Mutating a nanobody against a Pyrobaculum PaRep2b domain-containing protein

The target is a PaRep2b domain-containing protein from an unclassified Pyrobaculum, possibly a single domain of it.

Target sequence: MEEGRSRSALRLVGLERDGVKVLDVKTEEKDDKLYVTLRAEVDGAAGEYKITFYREGSGARRLMFYVKGEEAVARVVKLVEVLTGERPSVAERPDGLTRIGGAGRHIDALARYEELREAIERWSNR

Starting nanobody, numbered sequentially along the chain: EVQLVESGGGLVQAGGSLRLSCVASGITFSSDPIAWYRQPPGNERDWVATIFEPDELYADSVKGRFTVSRDNAKNTLYLQMNSLEPEDTATYYCWDFDREIWGQGTLVTVSS

This is the structural model for those sequences.
């Protein structure tokens, strides 16, 4: 019998929680990066969210989004909080884009989803 | 390893035009976003233009005169500079948001 805390129950596609509904996910490894594209509704607004996983010069694992506009920033912040349980960092840029960032804790939380686990683990162990 | 190489700079008279190119080598250039910056002599780098598809974003000082574009098949970012002014004199750099790296720069000198 599956234990009551089965890890196999954590699925990303079809997730519906706190106004976030994940409809689809794609992953692509290219060069030294992992790209994760989510199709999701956040508070009723459909969108496509591209997450870039990269390593800093120190080797530290990071993720980021670039977004334009206050409403899009709010949706990405909510998306990250709902999916990972942690708030991302938010930094405005001179061109009007906003960089939204996460660290190893966010990445590890995302790796618990079945659709992302293998891709994140493979990228992490490179 | 990804490298960014700018080209197309040179000496041009005020009112003239130049087209800058930035070519990514090694591997696929990130498609979004990508930017041009410039560093006037003795000054800090200033933002010029960004492609963040479908949008093109421009600093106020260059709107209507500069156009940023790209050719994804060639891993190349372009900056078309028209109606150049002496204040546009600078070393122009491209910047890859994903890797947070700069190119080596290409010098544009606009003479009056």
């Amino acid at each position: 019998m599956e234990e009551g805390r089965s890890r196999s129950a954590l699925r990303l596609v079809g997730l519906e929680r706190d106004g976030v509904k994940v409809l689809d996910v794609k992953t692509e490894e290219k060069d030294d990066k992992l790209y994760v594209t989510l199709r999701a509704e956040v508070d009723g607004a459909a969108g496509e969210y591209k997450i870039t996983f990269y390593r800093e010069g120190s080797g530290a694992r990071r993720l980021m989004f670039y977004v334009k506009g206050e409403e899009a920033v709010a949706r990405v912040v909510k998306l990250v909080e709902v999916l990972t349980g942690e708030r991302p960092s938010v930094a405005e840029r001179p061109d009007g884009l906003t960089r939204i960032g996460g660290a190893g804790r966010h990445i590890d939380a995302l790796a618990r989803y079945e659709e992302l686990r293998e891709a994140i683990e493979r990228w992490s162990n490179r | 390893e990804v490298q960014l190489v700018e080209s197309g700079g040179g000496l041009v008279q005020a009112g003239g035009s130049l087209r800058l190119s930035c070519v990514a080598s090694g591997i696929t250039f990130s498609s979004d976003p990508i930017a041009w910056y410039r560093q006037p002599p003795g000054n800090e780098r200033d933002w010029v233009a960004t492609i963040f598809e479908p949008d093109e974003l421009y600093a106020d000082s260059v709107k209507g005169r500069f156009t940023v574009s790209r050719d994804n098949a060639k891993n190349t970012l372009y900056l078309q500079m028209n109606s150049l002014e002496p204040e546009d004199t600078a070393t122009y750099y491209c910047w890859d948001f994903d890797r947070e790296i700069w190119g080596q720069g290409t010098l544009v000198t606009v003479s009056s």

All structures, and all calls on whether a mutation helped binding, hurt it or made no difference, were computed rather than measured.

1. The first mutant combined threonine 50 to arginine in CDR2 with arginine 99 to lysine and glutamate 100 to aspartate in CDR3. It came out far behind the starting design in the prediction, and could not be placed reliably on the target. The original residues had hydrogen-bonded to target Asp95 (Thr50) and formed salt bridges with target Asp31 and Asp32 (Arg99) and target Arg99 (Glu100). No single mutation could be blamed, and the start remained the incumbent.

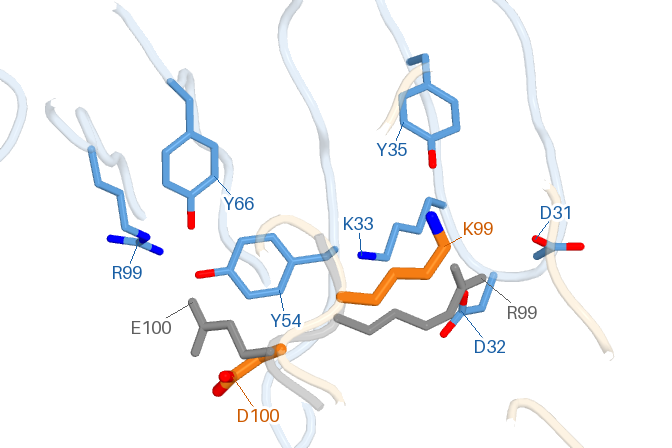
Arginine 99 to lysine and glutamate 100 to aspartate, overlaid on the earlier pose near target Asp31, Asp32 and Arg99, with old side chains gray, new ones orange and target residues blue. Each close-up shows one of several predicted models, with close polar atoms joined by dashes; the text counts only contacts that most of the models share.

2. With phenylalanine 52 to leucine and aspartate 55 to phenylalanine, both in CDR2, predicted binding was essentially unchanged. Leu52 kept target Tyr66 and Leu97 but lost Val67, while Phe55 traded a salt bridge with target Lys68 for packing against Lys68 and Leu97. Gains and losses may have cancelled, and neither mutation was kept.

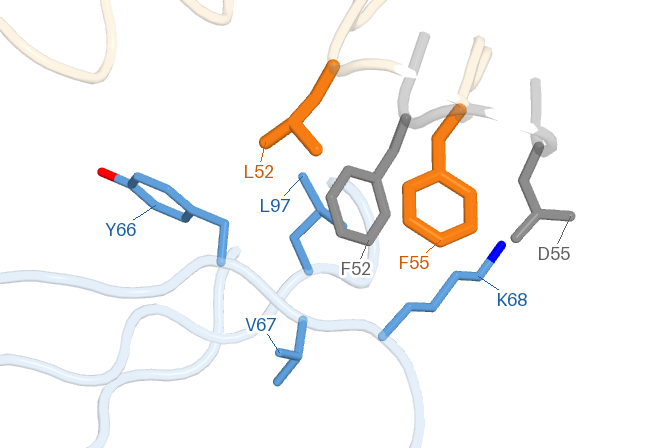
Phenylalanine 52 to leucine and aspartate 55 to phenylalanine, with target Tyr66, Lys68 and Leu97.

3. Aspartate 55 to glutamine ranked lower and was dropped. No dependable pose emerged. Neutral glutamine could not form the salt bridge to target Lys68, but neither could the phenylalanine just tolerated, so lost charge was at most a partial explanation.

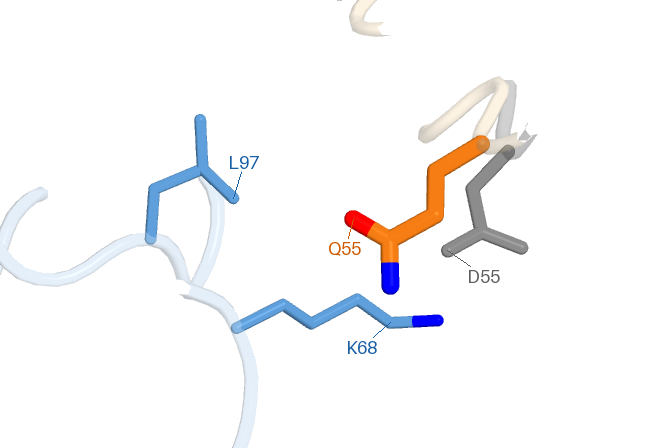
Aspartate 55 to glutamine, overlaid on the earlier pose beside target Lys68 and Leu97.

4. Threonine 28 to serine, in CDR1, left predicted affinity about level. Threonine had rested against target Lys30, whereas the smaller serine only grazed Lys30 and Asp31. That packing apparently mattered little, and the incumbent stayed.

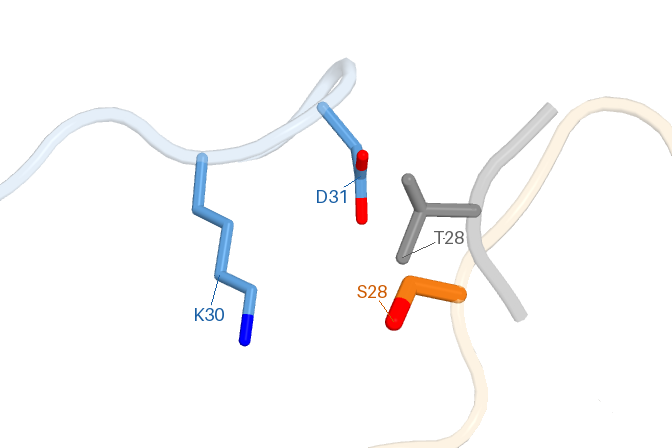
Threonine 28 to serine near target Lys30 and Asp31, with the old binder overlaid on the new pose.

5. Leucine 57 to isoleucine in CDR2, together with phenylalanine 97 to aspartate in CDR3, increased predicted affinity. Ile57 stayed against target Leu97 and exchanged Lys68 for Asp95. Phe97 had packed against target Tyr66 and Arg93; Asp97 hydrogen-bonded to that tyrosine and formed salt bridges with target Arg93 and Arg99. A carboxylate plausibly suited this basic patch better than a ring, although the mutations were not separated. The pair became the incumbent.

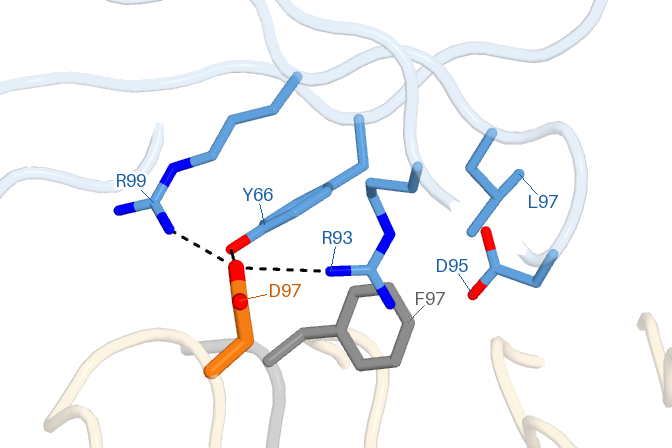
Phenylalanine 97 to aspartate, with target Tyr66, Arg93 and Arg99.

6. Threonine 28 to glutamate ranked level with the incumbent. The backbone hydrogen bond to target Asp31 survived, packing against target Lys30 disappeared, and the new negative charge sat near Asp31 without evident cost. Threonine was retained.

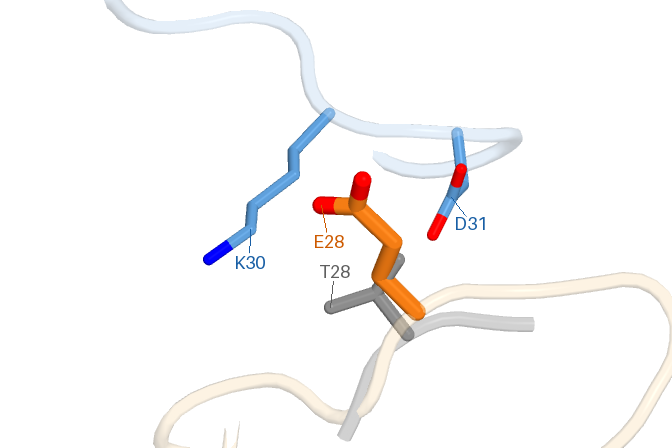
Threonine 28 to glutamate, beside target Lys30 and Asp31.

7. Aspartate 98 to methionine, in CDR3, came out ahead in the prediction. The aspartate had made a salt bridge with target Lys33 and a hydrogen bond to Tyr66. Methionine instead lay against target Lys33, Thr52, Tyr54 and Tyr66, with a backbone hydrogen bond to Tyr54. Covering this surface with a flexible nonpolar chain seemed worth more than the charge pair, and Met98 was carried forward.

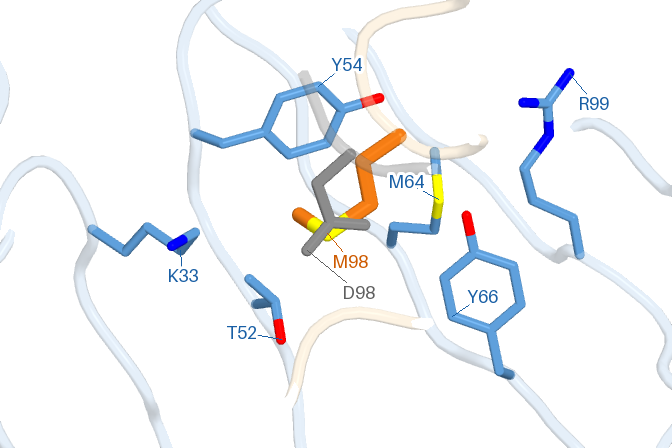
Aspartate 98 to methionine, among target Lys33, Thr52, Tyr54 and Tyr66.

8. Serine 31 to phenylalanine in CDR1, with methionine 98 to tryptophan, sharply reduced predicted binding. Phe31 scarcely reached the target, like the serine before it. Trp98 kept methionine's packing partners and added target Met64, but the backbone hydrogen bond to Tyr54 was lost, and binder Glu100 ended up near the like-charged target Glu56. The rigid indole may have fitted poorly, though Phe31 could have contributed. Both were discarded.

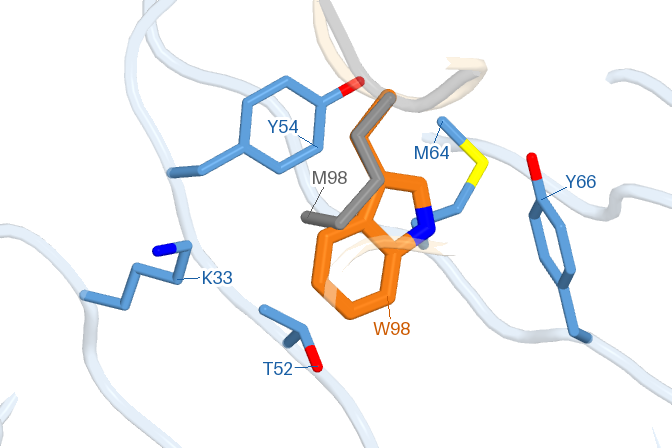
Methionine 98 to tryptophan, with target Lys33, Tyr54, Met64 and Tyr66.

9. Aspartate 97 to proline plus arginine 99 to lysine ranked far lower. Lys99 preserved the salt bridge to target Asp32, but Pro97 merely touched target Tyr66, losing aspartate's hydrogen bonds and its salt bridges to target Arg93 and Arg99. Neighboring Met98 also lost its hold on target Tyr66 and its backbone bond to Tyr54. Proline, with neither a charge nor a backbone NH, was the likelier cause. The incumbent stood.

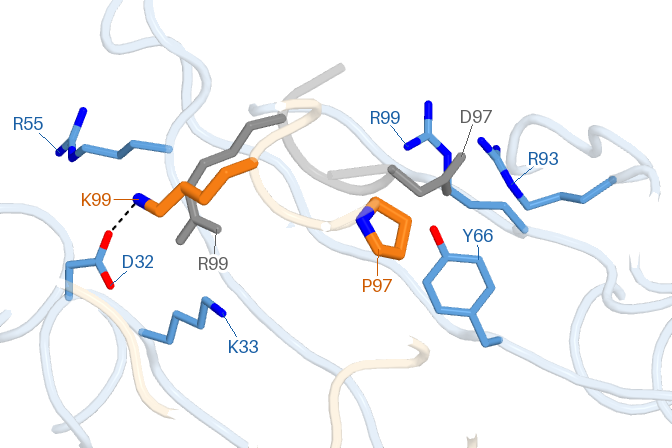
Aspartate 97 to proline and arginine 99 to lysine, with target Asp32, Tyr66, Arg93 and Arg99.

10. The next mutant carried aspartate 32 to asparagine in CDR1, isoleucine 57 to phenylalanine and methionine 98 to asparagine. Predicted affinity decreased. Asn32 exchanged a salt bridge with target Lys33 for contacts with Thr52 and Tyr66, and Phe57 additionally reached target Lys68. Asn98 touched only target Lys33 and Met64. Losing the charge pair, methionine's broader packing, or both could have been responsible, and nothing was kept.

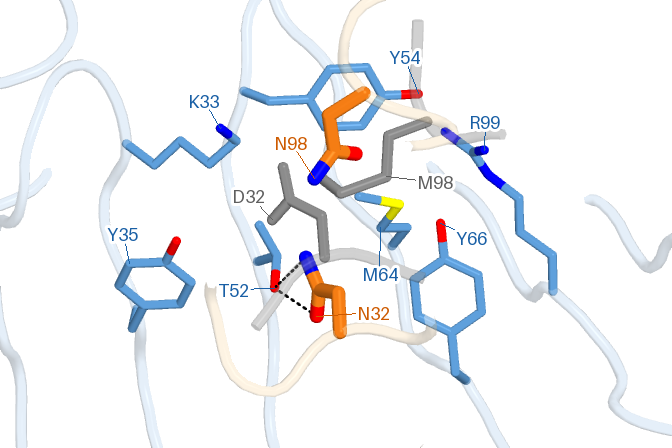
Methionine 98 to asparagine and aspartate 32 to asparagine, with target Lys33, Thr52, Tyr54 and Tyr66.

11. Aspartate 55 to phenylalanine, paired with arginine 99 to asparagine, came out behind in the prediction. Phe55 packed against target Lys68, which the aspartate by now hardly reached. Asn99 hydrogen-bonded to target Lys33 but gave up the salt bridge to target Asp32, and binder Asp32 lost its own to Lys33. Since Phe55 had been tolerated earlier, suspicion fell more on position 99. Neither was adopted.

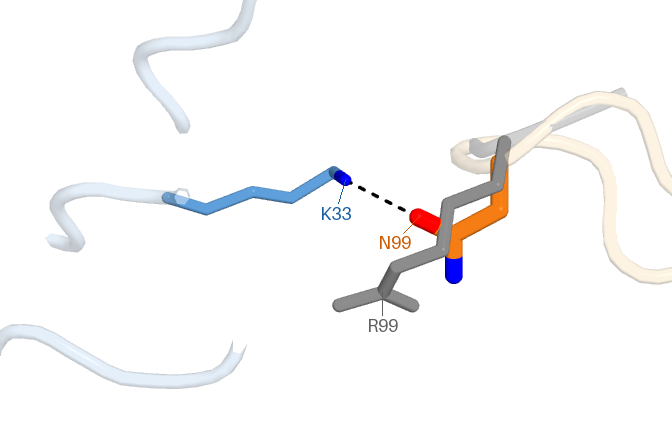
Arginine 99 to asparagine beside target Lys33, with the old binder overlaid on the new pose.

12. Proline 33 to leucine, in CDR1, improved predicted binding. Proline had touched target Tyr66; leucine kept that contact and extended to Arg93. Its greater nonpolar reach probably outweighed the contact that binder Met98 lost with Tyr66. This mutant took over as the incumbent.

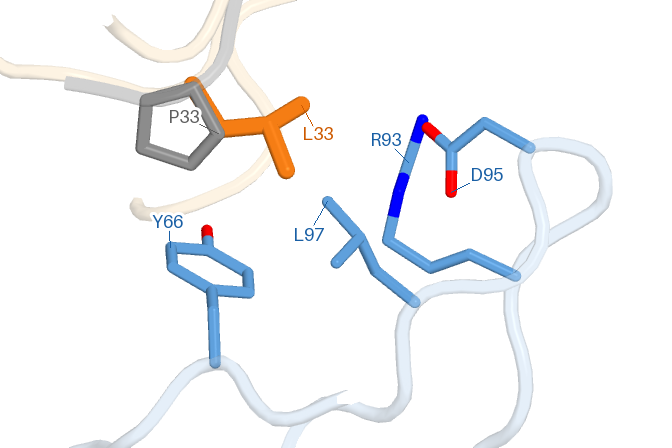
Proline 33 to leucine, with target Tyr66 and Arg93.

13. Isoleucine 57 to phenylalanine with aspartate 97 to serine ranked lower and was set aside. Phe57 met the same target residues as isoleucine, Asp95 and Leu97. Ser97 still touched target Tyr66 but lost the hydrogen bond to it and the salt bridges to target Arg93 and Arg99, which again pointed to the missing carboxylate.

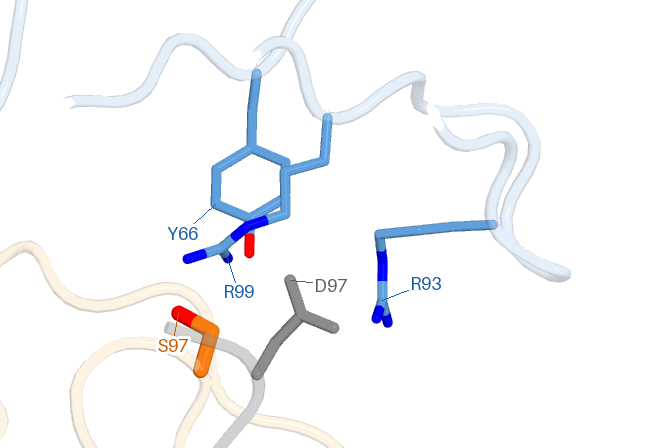
Aspartate 97 to serine, with target Tyr66, Arg93 and Arg99.

14. Methionine 98 to serine caused a large decrease in predicted affinity. A hydrogen bond to target Tyr66 replaced methionine's backbone hydrogen bonds and all its packing against target Lys33, Thr52, Tyr54 and Met64. Serine was presumably too short and polar to cover that surface, so Met98 stayed.

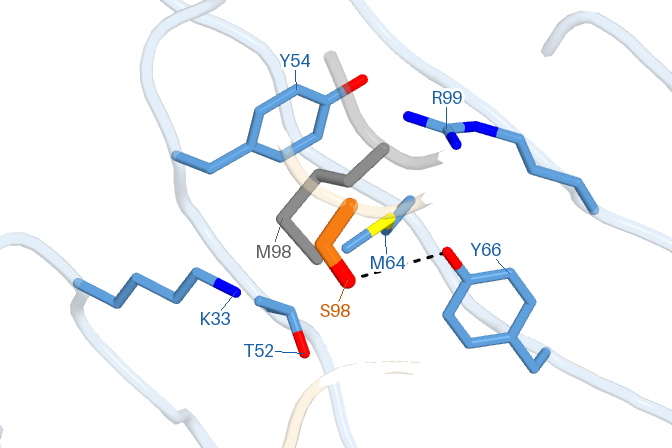
Methionine 98 to serine, among target Lys33, Thr52, Tyr54, Met64 and Tyr66.

15. After threonine 28 to alanine, predicted binding was about the same. Alanine still touched target Asp31, though a backbone hydrogen bond to target Lys33 was gone. The position again looked permissive, and the incumbent was retained.

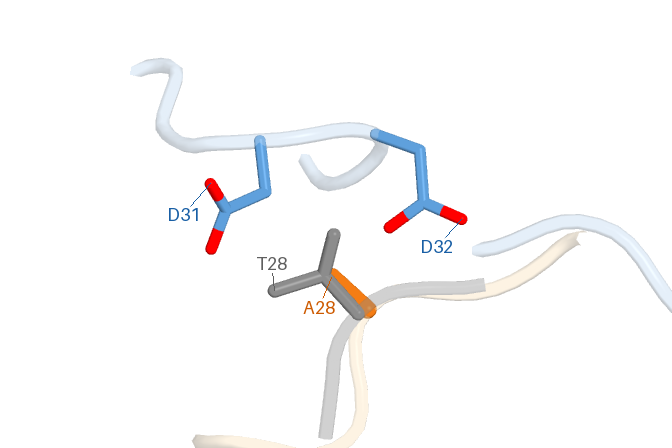
Threonine 28 to alanine, near target Asp31 and Asp32.

16. Threonine 50 to serine came out neither ahead nor behind in the prediction. Serine kept the packing and hydrogen bond with target Asp95 and also bonded to target Arg93. Either small hydroxyl side chain seemed adequate, and threonine stayed.

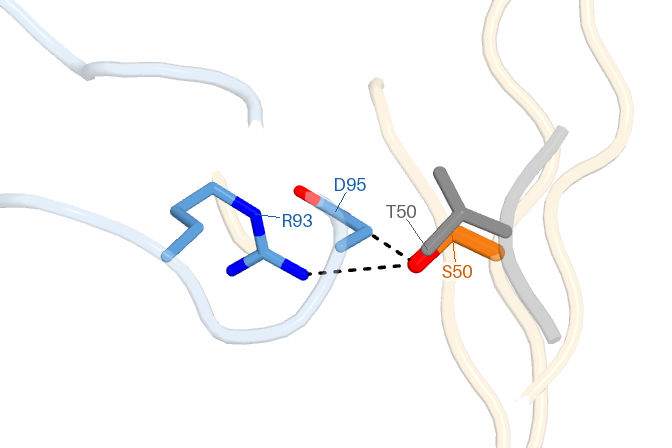
Threonine 50 to serine, with target Arg93 and Asp95.

17. A CDR1 mutant with threonine 28 to serine, serine 31 to aspartate and aspartate 32 to glutamate ranked higher. Ser28 hydrogen-bonded to target Asp31, and Glu32 kept the salt bridge to target Lys33 despite lying near the like-charged target Asp32. Where Ser31 had only brushed target Tyr35, the binder's new Asp31 packed against it, hydrogen-bonded to it and paired with target Lys30. Those contacts were the most plausible source of the gain, though this was not isolated. All three entered the incumbent.

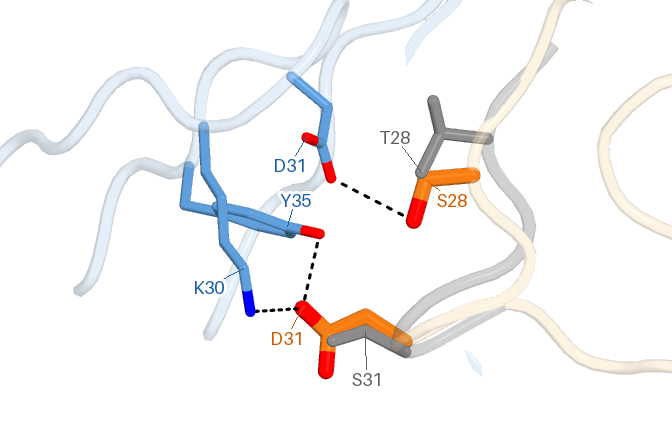
Threonine 28 to serine and serine 31 to aspartate, with target Lys30, Asp31 and Tyr35.

18. Aspartate 97 to phenylalanine, restoring the starting residue, greatly reduced predicted binding and yielded no trustworthy pose. A phenyl ring could not reproduce the side-chain hydrogen bond to target Tyr66 or the salt bridges to target Arg93 and Arg99. This lone mutation gave the clearest support for Asp97, which was kept.

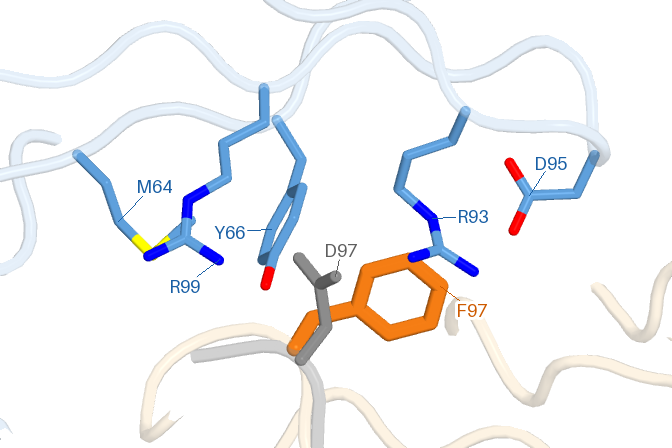
Aspartate 97 to phenylalanine, overlaid on the earlier pose near target Tyr66, Arg93 and Arg99.

Mutant 17 was the best overall, ranking far higher than the start with a confidently predicted interface. It carried Ser28, Asp31, Glu32, Leu33, Ile57, Asp97 and Met98.

Final nanobody: EVQLVESGGGLVQAGGSLRLSCVASGISFSDELIAWYRQPPGNERDWVATIFEPDEIYADSVKGRFTVSRDNAKNTLYLQMNSLEPEDTATYYCWDDMREIWGQGTLVTVSS

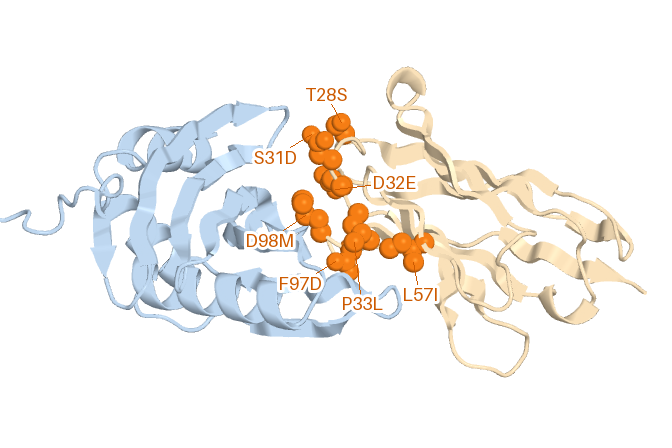
The final complex, with the target pale blue, the binder pale orange and side chains that differ from the start as orange spheres.

Against this target, the predictions chiefly favored aspartate at binder position 97, facing target Tyr66, Arg93 and Arg99, and a long, flexible nonpolar side chain at 98, lying across target Lys33, Thr52, Tyr54 and Met64. Leucine at 33 added useful packing on target Tyr66 and Arg93. On evidence from combined mutations only, they also favored acids at binder 31 and 32, opposite target Lys30 and Lys33, and arginine at 99, opposite target Asp32.

The binder's Trp47, Thr50 and Ile57 covered the target's Pro94 to Leu97 stretch, Phe52 leaned on target Tyr66, and Glu100 paired with target Arg99. Position 50 accepted either small hydroxyl residue, and 28 tolerated everything tried. The predictions argued against an uncharged residue at 97, a short polar one at 98 and glutamine at 55, and less certainly against tryptophan at 98, arginine at 50 and phenylalanine at 57.